# Shaping a minibinder against cytochrome c6

Cytochrome c6 is a small, heme-containing electron carrier in photosynthesis, and the target here is a bacterial version. The site combines a short helical stretch with neighboring loops.

Target sequence: ADLANGAKVFSGNCAACHMGGGNVVMANKTLKKEALEQFGMNSEDAIIYQVQHGKNAMPAFAGRLTDEQIQDVAAYVLDQAAKGWAG

The starting binder, 79 residues long: SESPQEFVRRVRRHINEFLKKRGVDLTITEDDIPVEDGDAVREFERMRRLIRRHAEKNGLAESVVSQLDTLIEIAMRAL

Backbone model:
């Protein structure tokens, strides 16, 4: 996966809600490692599925982002979660 | 527990932080979003209008406008 492209996709599509690995709307359902583990989202496949289809208030990105973009952003999220969103 | 008005203020502060990080010269203040009796939906709608007016007047990246419009819609549904 291309992490640099994932960061670009994140900045252009996700950061308003998820800046710093947070979640402004659902404060407990963050993208931090502990939250990803708690909610069963600590895998690339789980994140890809949710980005593709959306969940509750989160919009679906299938048809808005390419499969490659979605794969890259999912990898970026996991990489950042492992690093505590330190860059 | 967080009241609707506390939620509006938290989202407003978050939006201001996002705009600042993107170098956008817009800060939404309490004066821009007059407090009304428990009508958080109207407060979010005012934020949306301010962002769109700024974008129309000054130009903003489509990604900034689109993300913030989506955020506000999601926030209103979370009330």
């Amino acid at each position: 996966a291309d992490l640099a492209n994932g960061a670009k996709v994140f900045s252009g599509n996700c950061a308003a809600c998820h800046m710093g690995g947070g979640n402004v709307v659902m404060a407990n359902k963050t993208l931090k490692k502990e939250a990803l583990e708690q909610f069963g989202m600590n895998s690339e496949d789980a994140i890809i599925y949710q980005v593709q289809h959306g969940k509750n208030a989160m919009p679906a990105f299938a048809g808005r982002l390419t499969d490659e973009q979605i794969q890259d952003v999912a990898a970026y999220v996991l990489d950042q979660a492992a690093k505590g969103w330190a860059g | 527990s967080e009241s609707p008005q506390e939620f509006v203020r938290r989202v407003r502060r978050h939006i201001n932080e996002f705009l600042k990080k993107r170098g956008v010269d817009l800060t939404i203040t309490e004066d821009d979003i007059p407090v009304e009796d428990g009508d958080a939906v109207r407060e979010f709608e005012r934020m949306r209008r301010l962002i769109r007016r700024h974008a129309e007047k000054n130009g903003l990246a489509e990604s900034v406008v689109s993300q913030l419009d989506t955020l506000i819609e999601i926030a209103m549904r979370a009330l």

The binder's first and third helices face the target's helical residues F10 to C17 and loop residues including M19, V24, V25, A57, P59 and R64. Each variant is built on the running best and compared with it. All structures and shifts in binding come from computation, not experiment.

## Around target M19, V24 and A57

The first variant, H14W+E17P, edits helix 1, where H14 hydrogen-bonds to the target's A16 backbone and rests against M19 and V24, and E17 also meets M19. It ranks about level with the start, which stays the running best. W14 keeps the hydrogen bond and additionally reaches target C17, H18 and G22, while P17 only grazes M19. Proline's poor fit in helices may offset the broader contact.

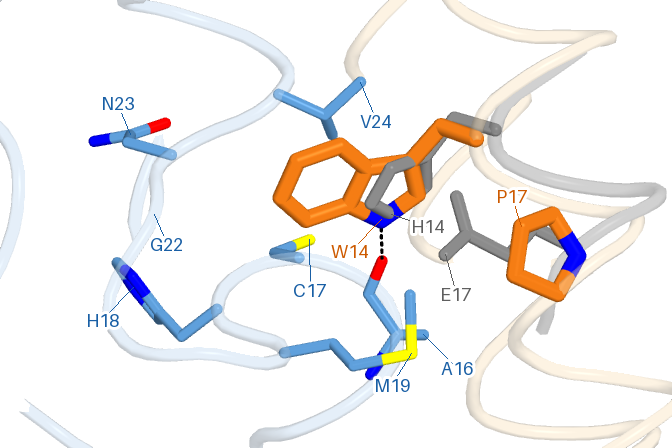
H14W+E17P, with old side chains in gray, new ones in orange and target residues, including A16, M19 and V24, in blue. In every panel, a dashed line is a polar contact in that particular model; the description keeps to bonds found in a majority of the models.

S63D+I74A changes helix 3, where S63 lies against target G12 and I74 against V25 and A57. By the model, this variant is far more likely to bind, and it becomes the running best. D63 still meets G12, A74 touches only A57, and binder T70 gains a hydrogen bond to target R64. A smaller side chain at 74 may let the helix settle closer, though the two edits are not separated here.

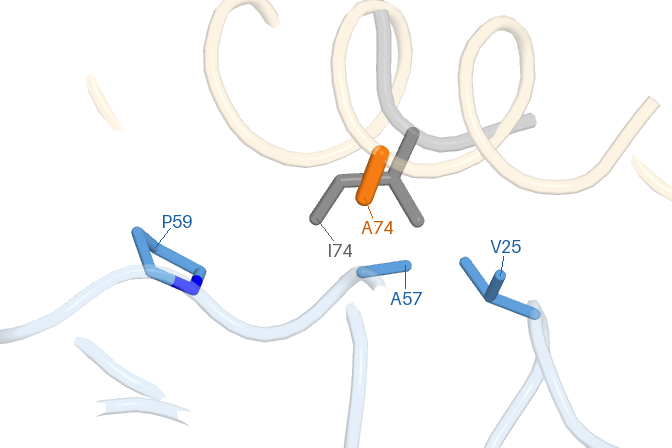
I74A beside target V25, A57 and P59.

R10N+A74L replaces an arginine that hydrogen-bonds to the target's V24 backbone and the alanine on target A57. The pair ranks far lower. N10 only brushes V24, and although L74 still meets A57, binder F7 loses its contact with V25 and T70 its bond to R64. Asparagine is probably too short for the backbone bond, and leucine may crowd the loop.

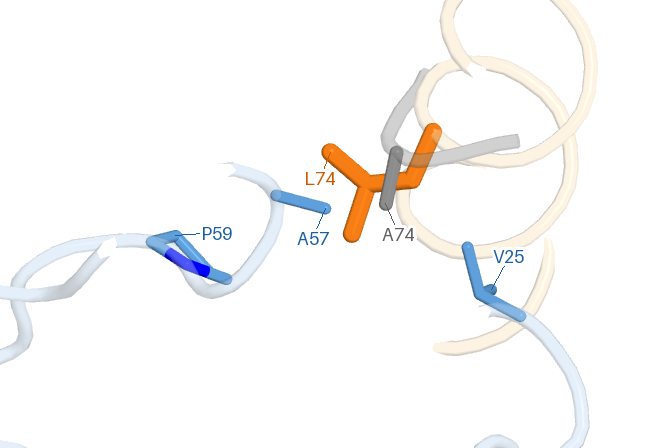
A74L facing target V25, A57 and P59.

In H14L+L71I, the edits fall on the histidine bonded to target A16 and a leucine nestled against A16, C17 and V24. Binding is much less likely, by the model. L14 touches only V24, while I71 loses that residue. Leucine's side chain cannot hydrogen-bond and isoleucine branches closer to the backbone, so either edit could be responsible.

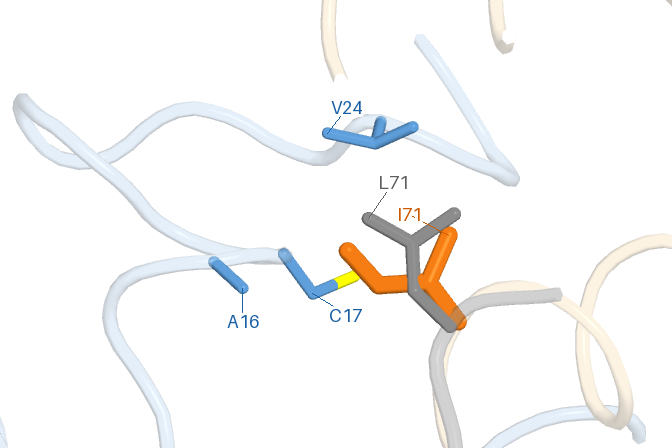
L71I with target A16, C17 and V24.

## The target's helical stretch and its flanks

F7L+Q67K alters the ring on target V25 and a glutamine that hydrogen-bonds to the backbone of target S11, G12, C14, A15 and A16. It ranks far below the running best, and the model cannot place the binder reliably. Glutamine's amide both donates and accepts hydrogen bonds whereas lysine only donates, a plausible cause alongside the missing ring.

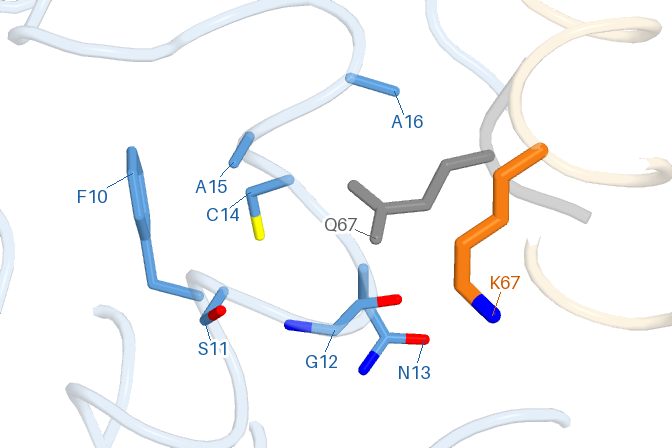
Q67K along target residues F10 to A16.

Next comes E17I+F18Y. Both original residues touch target M19, and F18 also covers A15 and A16. The ranking hardly moves, and the edits are not kept. I17 stays on M19 and Y18 on A15 and A16, but binder H14 and R22 lose their bonds to the target backbone. New packing between binder V11 and target V24 may compensate.

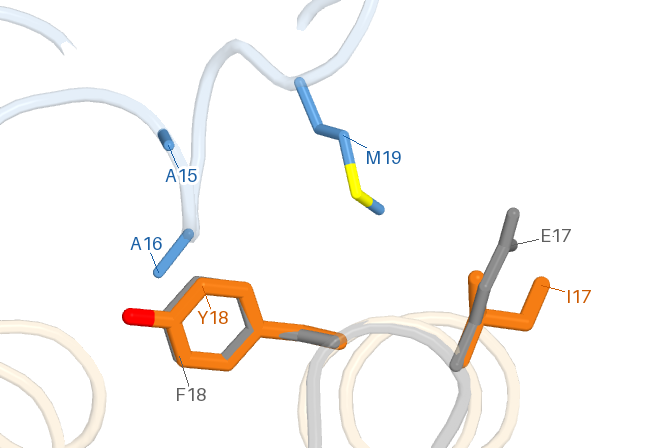
E17I+F18Y near target A15, A16 and M19.

L68A+L71F+A74M trims a leucine that skims target A16, while enlarging L71, on A16, C17 and V24, and A74, on A57. The model finds this design far less likely to bind and gives it no dependable placement. Extra bulk at 71 and 74 may hold helix 3 off the target, and losing L68 could loosen the binder's own core.

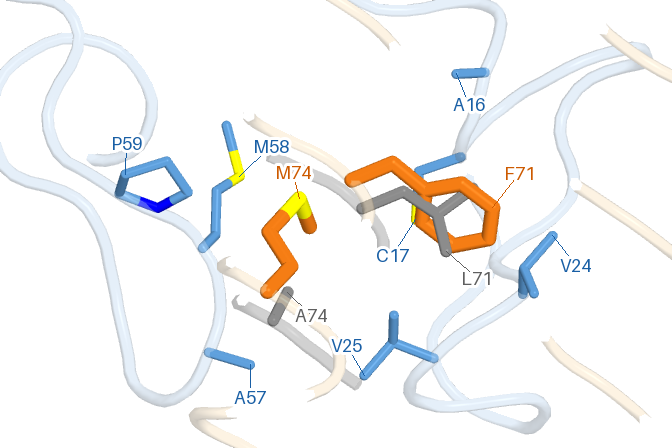
L71F+A74M with target residues including A16, C17, V24 and A57.

V11W+K21Y puts aromatic rings at positions in only glancing contact with target V24 and M19, respectively. The result ranks much lower. W11 reaches V24 and V25, and Y21 hydrogen-bonds to S11 while touching A15 and M19. However, binder R10 and H14 lose their backbone bonds and F7 leaves V25, suggesting that the new contacts displace more valuable ones.

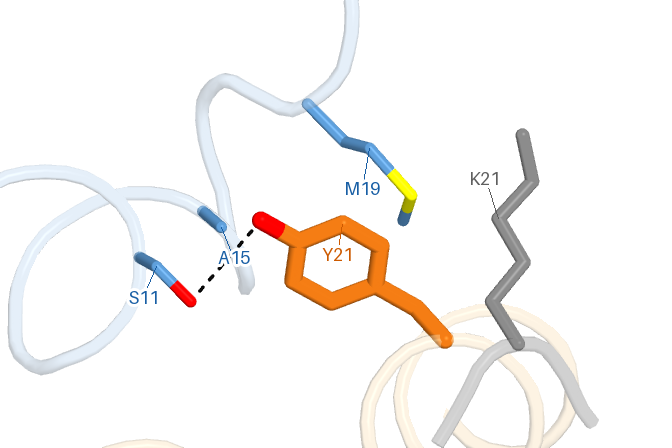
K21Y beside target S11, A15 and M19.

With F7V+D63V+A75I, the affected residues are F7 on target V25, D63 on G12 and A75 at the fringe of V25. This variant falls far down the ranking. I75 now presses on V25, but V7 has no lasting contact, V63 scarcely meets G12, and the bond from binder T70 to target R64 disappears. Reaching V25 from helix 3 apparently cannot cover those losses.

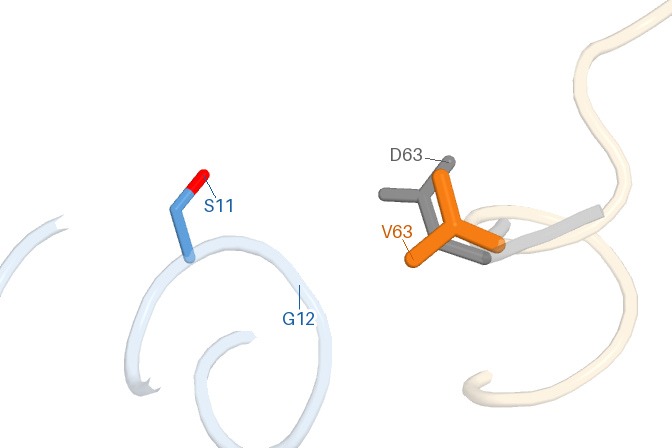
D63V next to target S11 and G12.

L71K+R77K places lysines at the leucine on target A16, C17 and V24 and at an arginine that just reaches N56. By the model, binding becomes far less likely, with no clear arrangement for the complex. Burying a charge in a nonpolar patch is the likelier problem, although R77K is not tested alone.

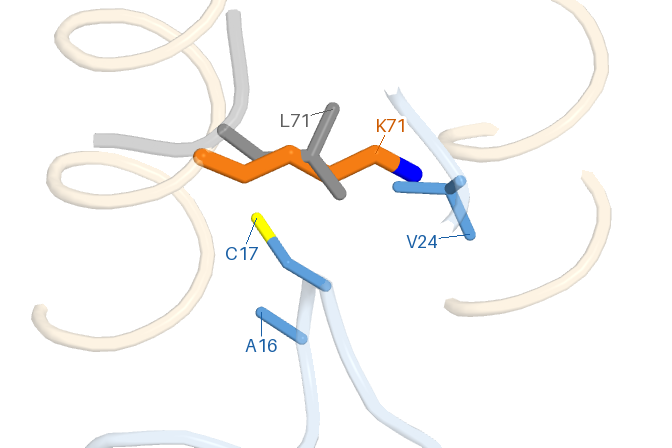
L71K among target A16, C17 and V24.

V11W+H14M+F18G reworks helix 1, where V11 grazes target V24, H14 bonds to A16, and F18 covers A15, A16 and M19. It ranks far lower, and its position on the target is uncertain. Methionine cannot reproduce histidine's hydrogen bond, and glycine removes a ring while making the helix more flexible, so several things may go amiss together.

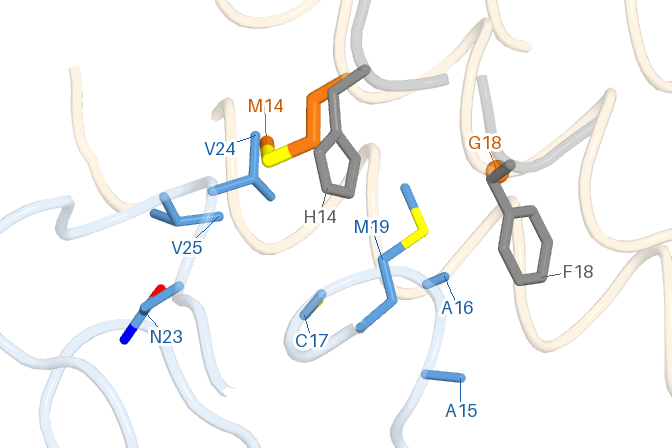
H14M+F18G, laid onto the earlier design's pose, near target A15, A16, M19 and V24.

## Interface edges and the target loop from N56 to R64

E17W+A74I swaps the glutamate on target M19 for tryptophan and returns the alanine on A57 to isoleucine. The model rates it much less likely to bind. W17 keeps M19 and I74 regains V25, but binder T70 loses both P59 and R64, and H14 slips off M19. This fits the idea that bulk at 74 props helix 3 away from the loop, though W17 may contribute.

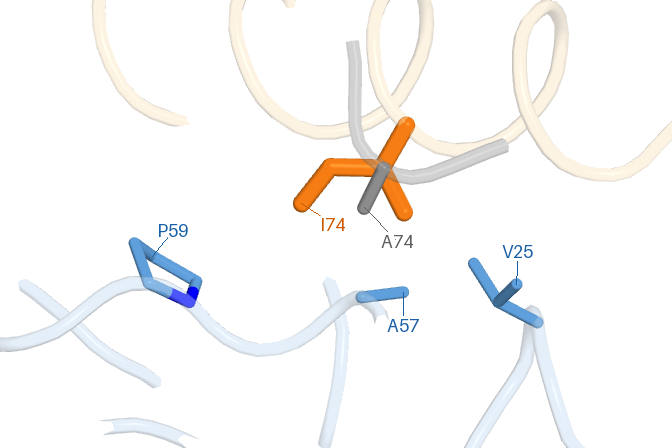
A74I with target V25, A57 and P59.

V11Y+S66N+L68D edits residues that lightly touch target V24, R64 and A16, respectively. It lands far below the running best, without a trustworthy binding geometry. Such faint contacts explain little; a large ring at 11 or a charge at 68 may instead disturb the binder's fold.

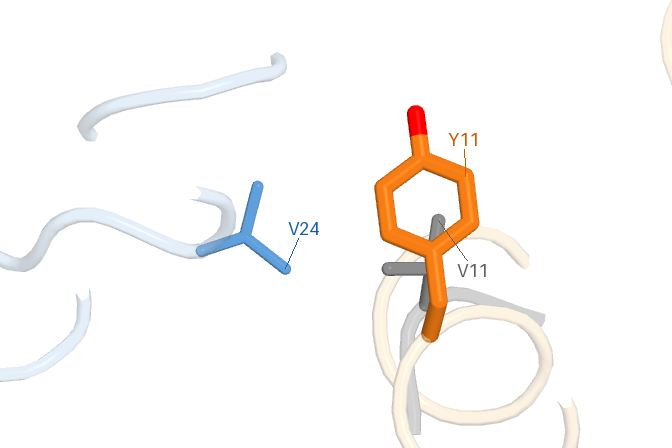
V11Y, overlaid on the earlier design's pose, beside target V24.

E17Q+F18Y+D63S revisits E17 on target M19, F18 on A15, A16 and M19, and D63 on G12. By the model it is about as likely to bind, so the running best stands. Y18 and S63 preserve their predecessors' contacts, while Q17 eases off M19. Tolerance of serine at 63 hints that I74A supplied more of the earlier gain.

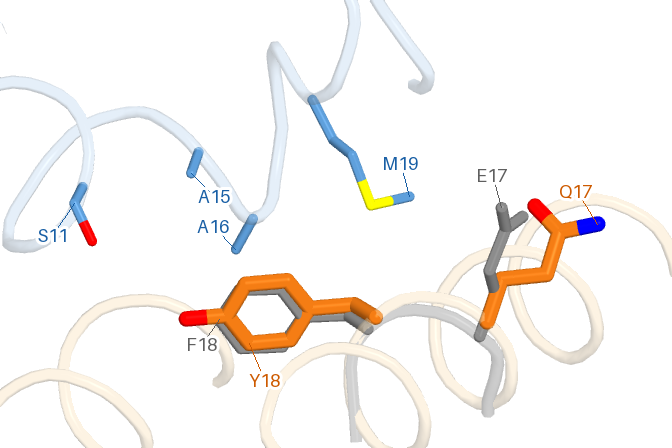
E17Q+F18Y facing target S11, A15, A16 and M19.

In F7M+E17D+D63R, the outgoing residues sit on target V25, M19 and G12, respectively. The ranking drops sharply. D17 and R63 keep their partners, but M7 only skims V25, and binder T70 loses its bond to R64. Arginine at 63 may repel the target's R64, and methionine may be a poor substitute for the ring.

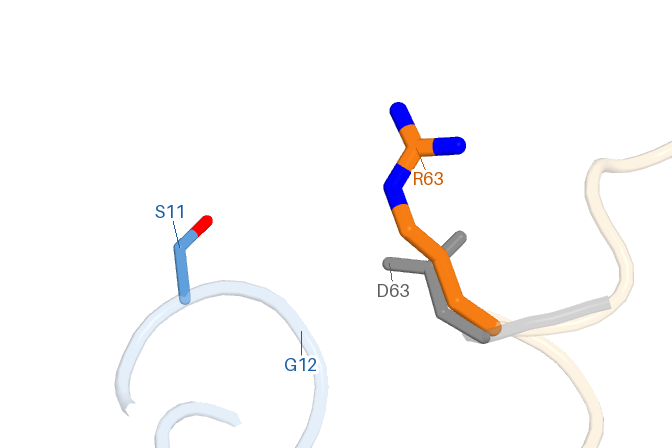
D63R near target S11 and G12.

A74F+A75W replaces neighboring alanines, one against target A57 and one just within reach of V25. This design is far less likely to bind, by the model, which finds no convincing way to seat it. There is probably too little room for two large rings where helix 3 passes these loops.

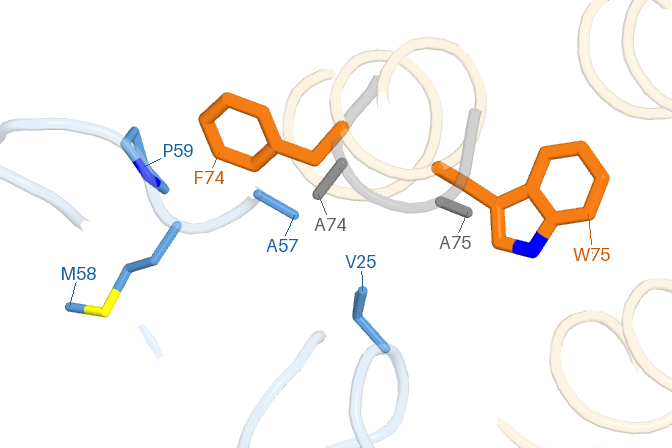
A74F+A75W with target V25, A57, M58 and P59.

F18Y+A74Y+R77M changes the ring over target A15, A16 and M19, the alanine on A57 and the arginine near N56. It ranks much lower. Y18 retains its contacts and Y74 spreads across A57, M58 and P59, but M77 has no stable partner, binder F7 leaves V25, and R22 loses its bonds to target S11. Since Y18 is tolerated in other variants, suspicion falls on Y74 or M77.

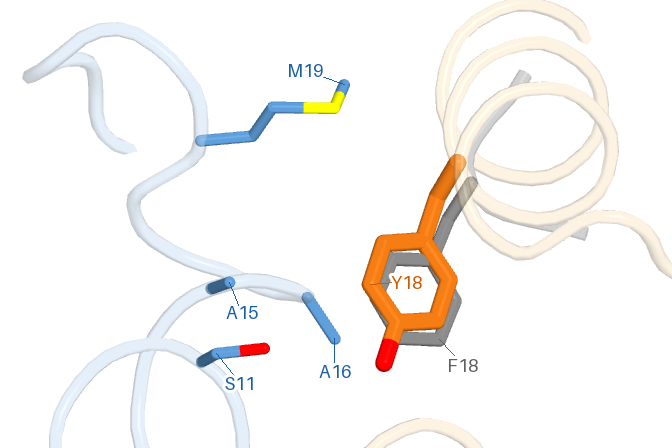
F18Y beside target S11, A15, A16 and M19.

K20R+D31R+T70D edits two residues with no persistent target contact, in helix 1 and a loop, plus the threonine that touches target P59 and hydrogen-bonds to R64. It ranks higher and becomes the running best. D70 forms a salt bridge with R64, while neither new arginine engages the target. The charge pair is the likeliest explanation, though indirect effects of the arginines cannot be excluded.

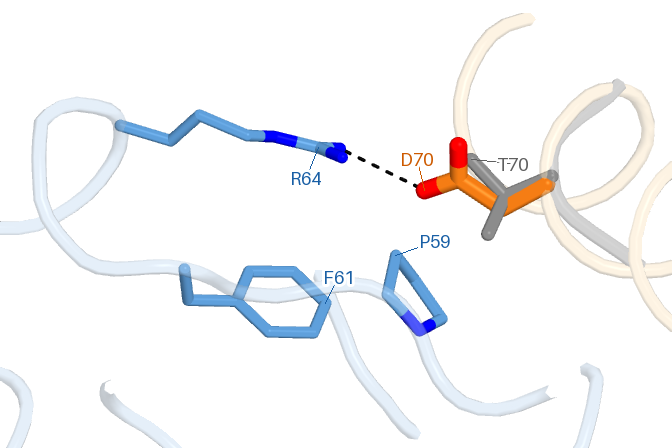
T70D with target P59, F61 and R64.

## The whole interface

The overall best design carries K20R+D31R+S63D+T70D+I74A. It ranks far higher than the start, and its interface is predicted with confidence.

Its sequence: SESPQEFVRRVRRHINEFLRKRGVDLTITERDIPVEDGDAVREFERMRRLIRRHAEKNGLAEDVVSQLDDLIEAAMRAL

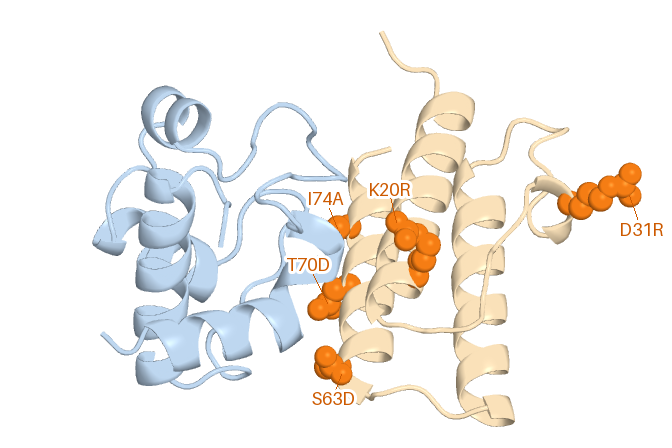
The final complex, with the target in pale blue, the binder in pale orange and side chains that differ from the start as orange spheres.

The predictions favor a binder that hydrogen-bonds to this target's exposed backbone: Q67 to the helical stretch, H14 to A16, R10 to V24, R22 to S11 and R77 to N56. Around these bonds they favor fitted nonpolar contacts, with leucine at 71 on target A16, C17 and V24, phenylalanine at 7 on V25, and phenylalanine or tyrosine at 18 over A15 and A16. Facing target A57 and R64, the preferred pairing is a small alanine at 74 and an acidic aspartate at 70.

Binder position 17 appears permissive, and 63 accepts serine or aspartate. Because edits come in groups, the warnings are inferences: avoid added bulk at 11, 74 and 75, charge at 68 or 71, and new contacts that come at the cost of the existing backbone bonds.